# Mutations in a nanobody designed against a DUF4440 domain-containing protein

The site on this DUF4440 domain-containing protein from Pseudomonadota posed a mixed chemical problem. Aromatic and aliphatic side chains lay among loops bearing amides, charges and exposed backbone, so a binder had to cover nonpolar surface while replacing the water around polar groups. Every structure and binding outcome here is a computed prediction, not a measurement.

Target sequence: MALEEELYDIEQGFWLDGKEHFLNHVDARCLLAFPQAGEMHGMHSREEVAATATNANRWRDLRMGNRLFLNSGDDFAIISYRADVTRADGEPYAALISSAYVRRPDGWKLALHQHSPI

Starting nanobody (VHH, 125 residues): EVQLVESGGGLVQPGGSLRLSCAASGFTFSSNWMSWVRQAPGKGLEWIGRILFPPYLDYNPSLKSLVTISRDNSKNTLYLQMNSLRAEDTATYYCAREKASDDDTDDFLELIEYWGQGTTVTVSS

Residues are numbered sequentially along each chain, not by an antibody scheme. In the starting model, the binder's CDR2 lay against target F34, T52, W59 and Y93 and formed backbone hydrogen bonds to target R87 and D89. CDR1 and CDR3 met the target loop around N55. A script chose the mutations, and each variant was built on and compared with the best design so far, called the current lead.

## F53L+L57G+F108I

The F53L+L57G+F108I variant looked like a large step backward in predicted binding. Binder F53 had rested against target F34, M40 and T52, the backbone of binder L57 had bonded to target R87, and binder F108 had covered target A88. The variant could not be placed reliably. Smaller side chains and a looser backbone may both have contributed, but no mutation was isolated. The starting design was retained.

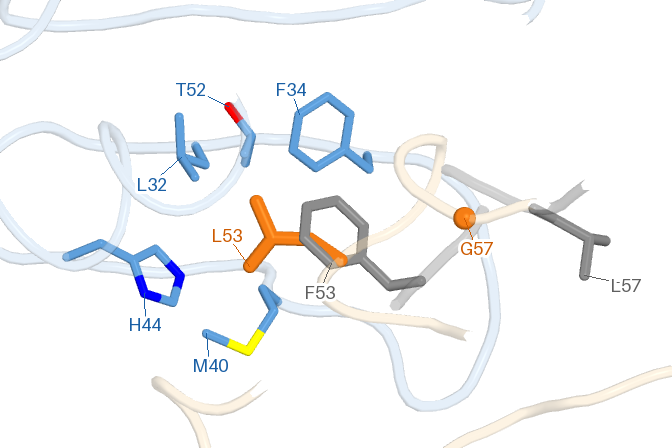
F53L and L57G are shown with old side chains in gray, new in orange, and target L32, F34, M40, H44 and T52 in blue. Each close-up shows one of several predicted models, with close polar atoms joined by dashes; some don't hold up in repeat predictions, and the text doesn't count them.

## L52F+P54G+T105W

With L52F+P54G+T105W made in the binder, predicted binding went up. In CDR2, F52 reached target A51 as well as T52, whereas G54 gave up the proline's packing against target Q36 and only grazed that loop. In CDR3, position 105 exchanged a backbone hydrogen bond to target R58 for packing against target N55 and A56. Binder R50 also bonded to the backbone of target A56 and no longer sat near the like-charged target R58. Broader aromatic contact and less repulsion plausibly outweighed hydrogen bonds lost elsewhere. All three mutations were carried forward, their shares unresolved.

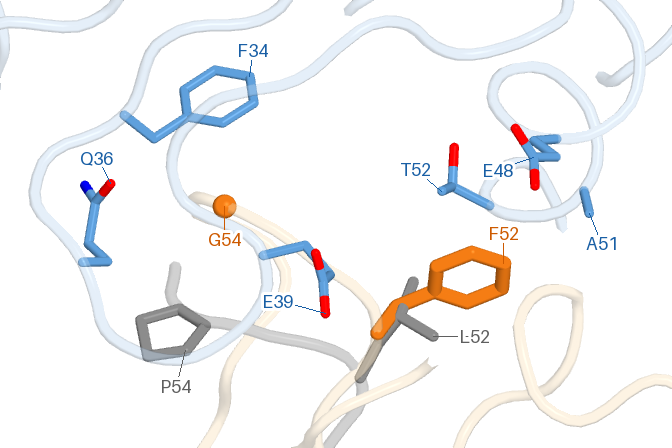
L52F and P54G are shown with target F34, Q36, E39, E48, A51 and T52.

## S31L

Given S31L, the binder was expected to bind the target about as well as before. This CDR1 serine had only brushed target E48 and A51. Leucine lay against both, and binder D102 gained contact with target N55. Nonpolar contact beside a charged glutamate may have offered little net benefit, and the mutation was not kept.

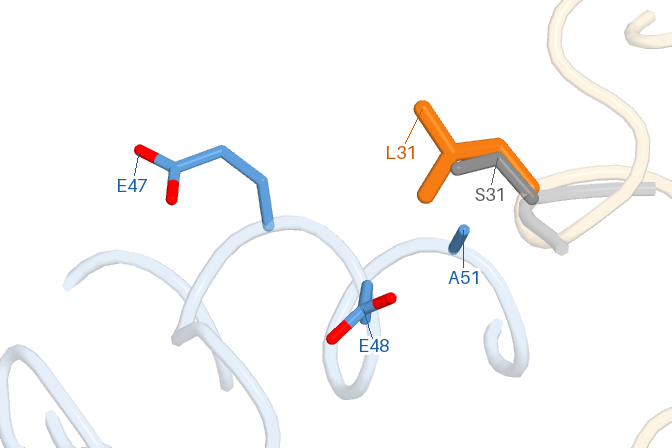
S31L is shown with target E47, E48 and A51.

## G54L+Y56H

Set against the current lead, the G54L+Y56H variant was predicted to bind more weakly. In CDR2, L54 made contact with target Q36, and H56 kept the tyrosine's partners, target T52 and W59. The contacts therefore did not explain the decline, although lost glycine flexibility or the smaller, more polar histidine ring might have. Neither mutation was retained.

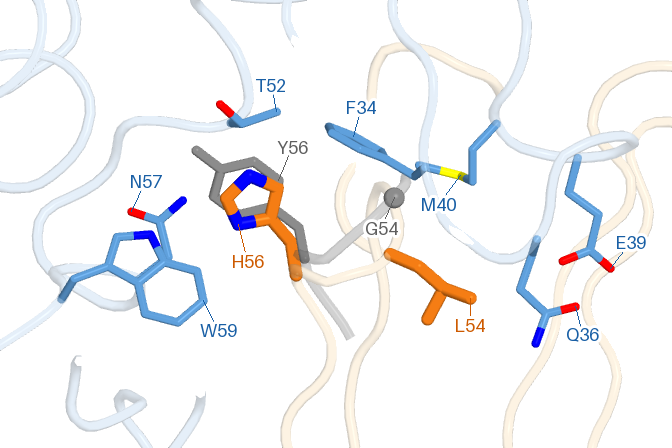
G54L and Y56H are shown with target F34, Q36, T52, W59 and nearby residues.

## W33T

When W33T was introduced into the current lead, modelled binding declined. The CDR1 tryptophan had leaned against target N57, whereas threonine found no consistent partner. The binder shifted, and its F52 lost contact with target A51. The large indole probably helped to set the angle of approach, and it was kept.

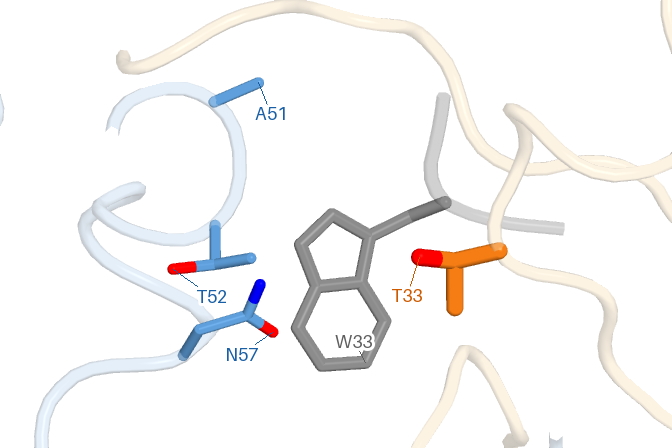
W33T is shown with target A51, T52 and N57.

## G54R

The G54R variant appeared to be a major setback for predicted binding. Binder G54 had skimmed target F34, Q36, A37 and E39, and with arginine there no dependable complex emerged. Although the nearby glutamate offered an opposite charge, this CDR2 turn probably lacked room for so long a side chain, or favored a backbone shape suited to glycine. The lead was unchanged.

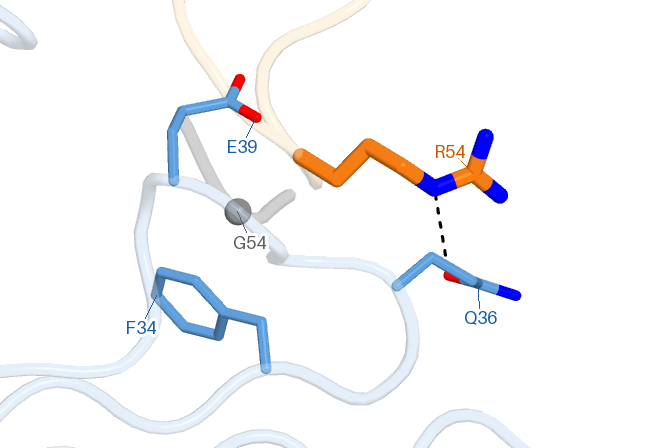
G54R is shown with target F34, Q36 and E39.

## R50L

With R50L in place, computed binding fell sharply. Binder R50, at the start of CDR2, had donated a hydrogen bond to the backbone of target A56. Leucine is shorter and has no side-chain donor, and the variant found no well-defined position on the target. Arginine, which seemed to anchor this target loop, was retained.

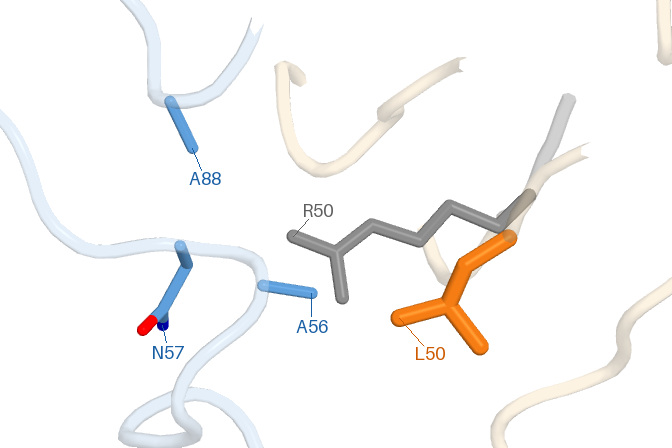
R50L is shown with target A56, N57 and A88.

## R50L+P55N

A binder given R50L+P55N was predicted to bind far worse. Besides removing the arginine's bond to target A56, the variant replaced a CDR2 proline that had nestled among target F34, Y93, W59 and H115. No reliable binding mode remained. Because R50L alone had a similar effect, the result said little about asparagine at position 55. Both mutations were dropped.

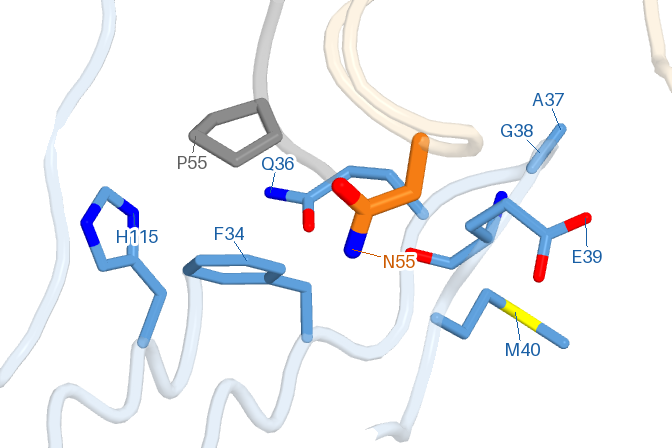
P55N is shown with the variant laid onto the earlier design's pose, near target F34, Q36, M40 and H115.

## L57Y

Compared with the current lead, the L57Y variant was predicted to bind far more tightly. This CDR2 leucine had engaged target R87 only through its backbone. Tyrosine kept that bond, lay against the arginine and added a side-chain hydrogen bond to it. Neighboring binder D58 also gained bonds to the backbone of target A88 and D89. A flat ring with a polar tip suits arginine, which likely explained the gain. L57Y was carried forward.

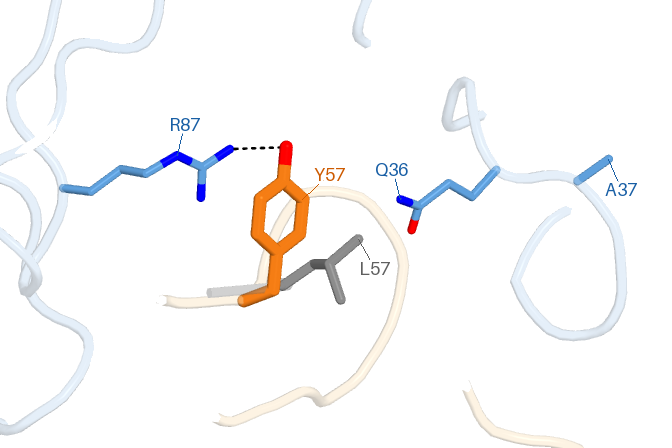
L57Y is shown with target Q36, A37 and R87.

## G54D+P55A+Y56R

When G54D+P55A+Y56R entered the current lead, predicted binding declined steeply. Binder G54 had sat lightly by target F34 and Q36, binder P55 within the target's aromatic cluster, and binder Y56 against target T52 and W59. The variant could not be positioned with confidence. Adding charges and removing rings beside a largely nonpolar patch was probably costly, although the effects were not separated. None of the mutations was kept.

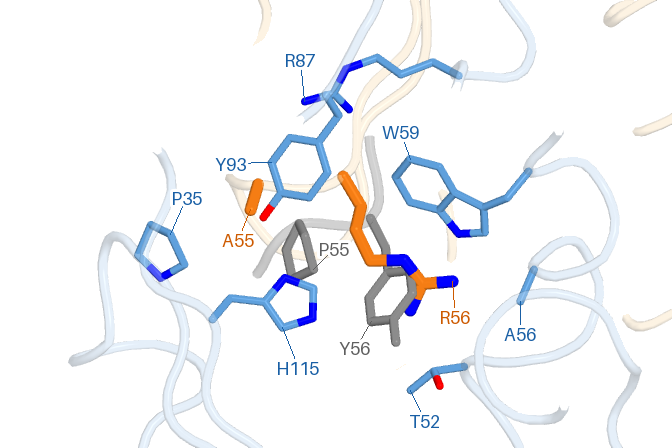
P55A and Y56R are shown with target T52, W59, R87, Y93, H115 and nearby residues.

## D58N+S101Q

Making D58N+S101Q raised predicted binding. In CDR2, D58 had bonded to the backbone of target A88 and D89 but held its negative charge close to that of D89. Neutral N58 hydrogen-bonded to target D89 without this repulsion. In CDR3, position 101 traded a glancing contact with target T54 for one with target K19, and binder D103 gained a backbone bond to target N55. Charge relief was a plausible explanation, although D58N was not tested alone. Both mutations joined the lead.

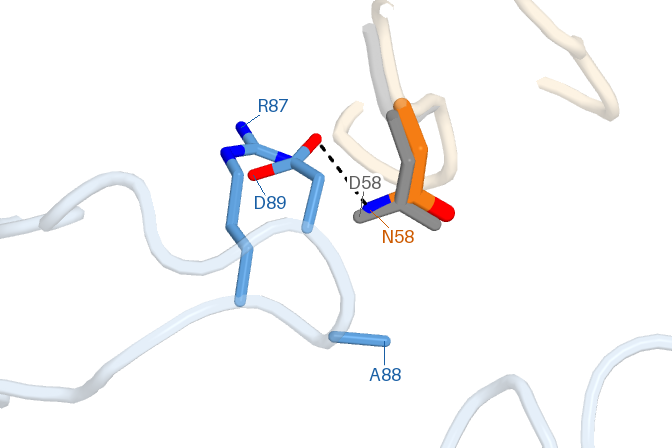
D58N is shown with target R87, A88 and D89.

## F52L+N58Y+Q101S

Relative to the current lead, the F52L+N58Y+Q101S variant had far weaker predicted binding. Binder L52 still met target A51 and T52, while binder S101 had no persistent partner. Binder Y58 spread across target N57, R87, A88 and D89, bonding to N57 in place of D89. Despite new CDR1 contacts, the side-chain bond from binder Y57 to target R87 disappeared, as did the backbone bond from binder Y59 to target D89. The bulky ring may have displaced its neighbors, though the two reversions could also have contributed. The variant was discarded.

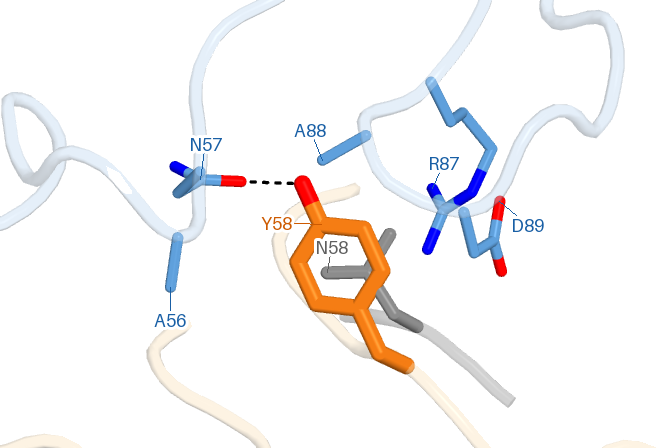
N58Y is shown with target A56, N57, R87, A88 and D89.

## P55T+Y59R

On introduction of P55T+Y59R, modelled binding deteriorated greatly. Binder T55 kept contact with target F34 and R87 and hydrogen-bonded to target H115, but lost the proline's packing against target Y93 and H115. Binder R59 preserved the backbone bond to target D89 and added a salt bridge with target E91, while CDR3 lost contacts with target N55. The new polar interactions apparently did not repay these losses, although neither mutation could be blamed alone. The lead stood.

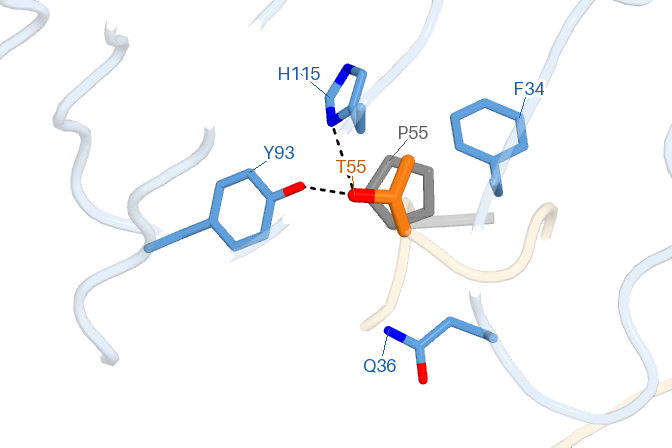
P55T is shown with target F34, Q36, Y93 and H115.

## N58F

The N58F variant looked much poorer than the current lead in predicted binding. Phenylalanine touched target N57, R87, A88 and D89 but could not reproduce the asparagine's hydrogen bond to D89. Binder Y57 lost its side-chain bond and packing with target R87, and binder Y59 lost its backbone bond to target D89. This single mutation echoed the variant containing N58Y, suggesting that a ring here disrupted the adjoining polar contacts. Asparagine was retained.

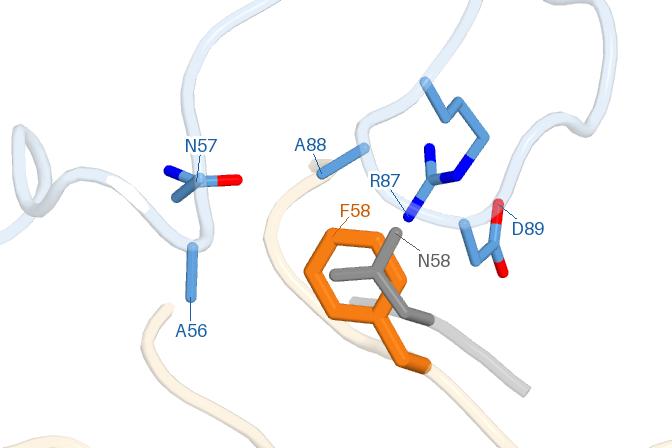
N58F is shown with target A56, N57, R87, A88 and D89.

## F52I+Y57I

With F52I+Y57I made in the binder, computed binding dropped steeply. Binder F52 had covered target A51 and T52, and binder Y57 had held target R87. The variant yielded no trustworthy placement. Isoleucine offers neither a flat ring nor a hydroxyl, so loss of the arginine interaction was a likely factor, but a cost at position 52 could not be excluded. Both aromatic residues stayed.

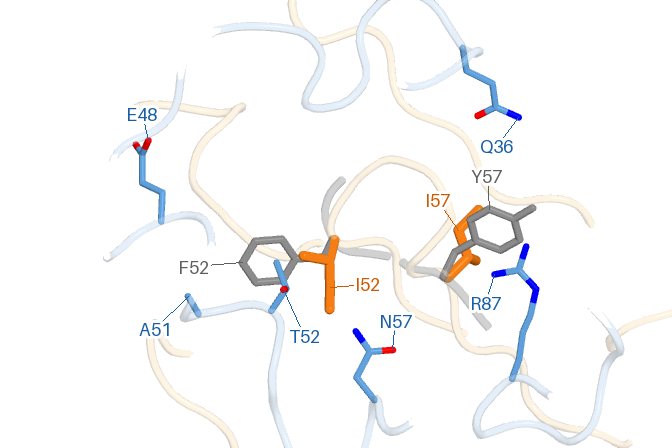
F52I and Y57I are shown with target Q36, E48, A51, T52, N57 and R87.

## W33H+R50I+G54Y

Given W33H+R50I+G54Y, the binder was expected to bind far worse. Binder W33 and R50 had bonded to the target backbone at T52 and A56, respectively, and binder G54 had lain just within reach of target F34, Q36 and M40. No convincing complex was obtained. Each position had already proved sensitive to a different single mutation, so any of these changes may have contributed. None was adopted.

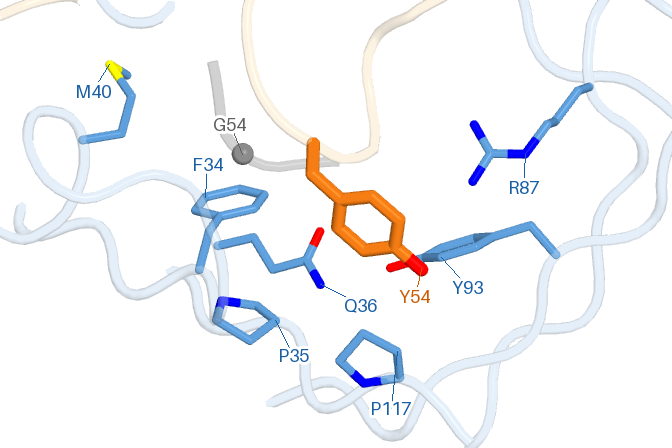
G54Y is shown with target F34, Q36, M40, R87, Y93 and nearby residues.

## The final design and what the target favors

The best design overall carried L52F+P54G+L57Y+D58N+S101Q+T105W. It was predicted to bind far better than the starting nanobody, and its interface was modelled with confidence.

Final sequence: EVQLVESGGGLVQPGGSLRLSCAASGFTFSSNWMSWVRQAPGKGLEWIGRIFFGPYYNYNPSLKSLVTISRDNSKNTLYLQMNSLRAEDTATYYCAREKAQDDDWDDFLELIEYWGQGTTVTVSS

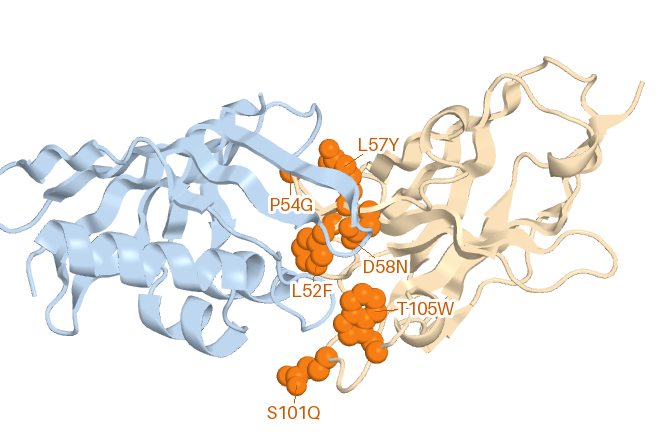
The whole final complex is shown with the target in pale blue, the binder in pale orange and side chains that differ from the start as orange spheres.

The predictions favored an interface carried by CDR2. Against the target's nonpolar patch, they favored rings: binder P55 among target F34, Y93 and H115, with binder F52, F53 and Y56 around target T52. These preferences, like that for CDR3 W105 against target N55 and A56, rested on combined mutations and were therefore less certain.

Single mutations gave firmer support to a tyrosine at binder position 57 that could both cover and hydrogen-bond to target R87, a long donor such as binder R50 for the backbone of target A56, and the large ring of binder W33 against target N57. Glycine was favored at binder position 54, and a small neutral amide at binder position 58, facing target D89.

The predictions argued against bulk or charge in the binder's turn at position 54, aromatic rings and probably negative charge at 58, and smaller side chains at 33 and 50. Extra contact was not enough when it came at the expense of the hydrogen bonds to target R87 and D89.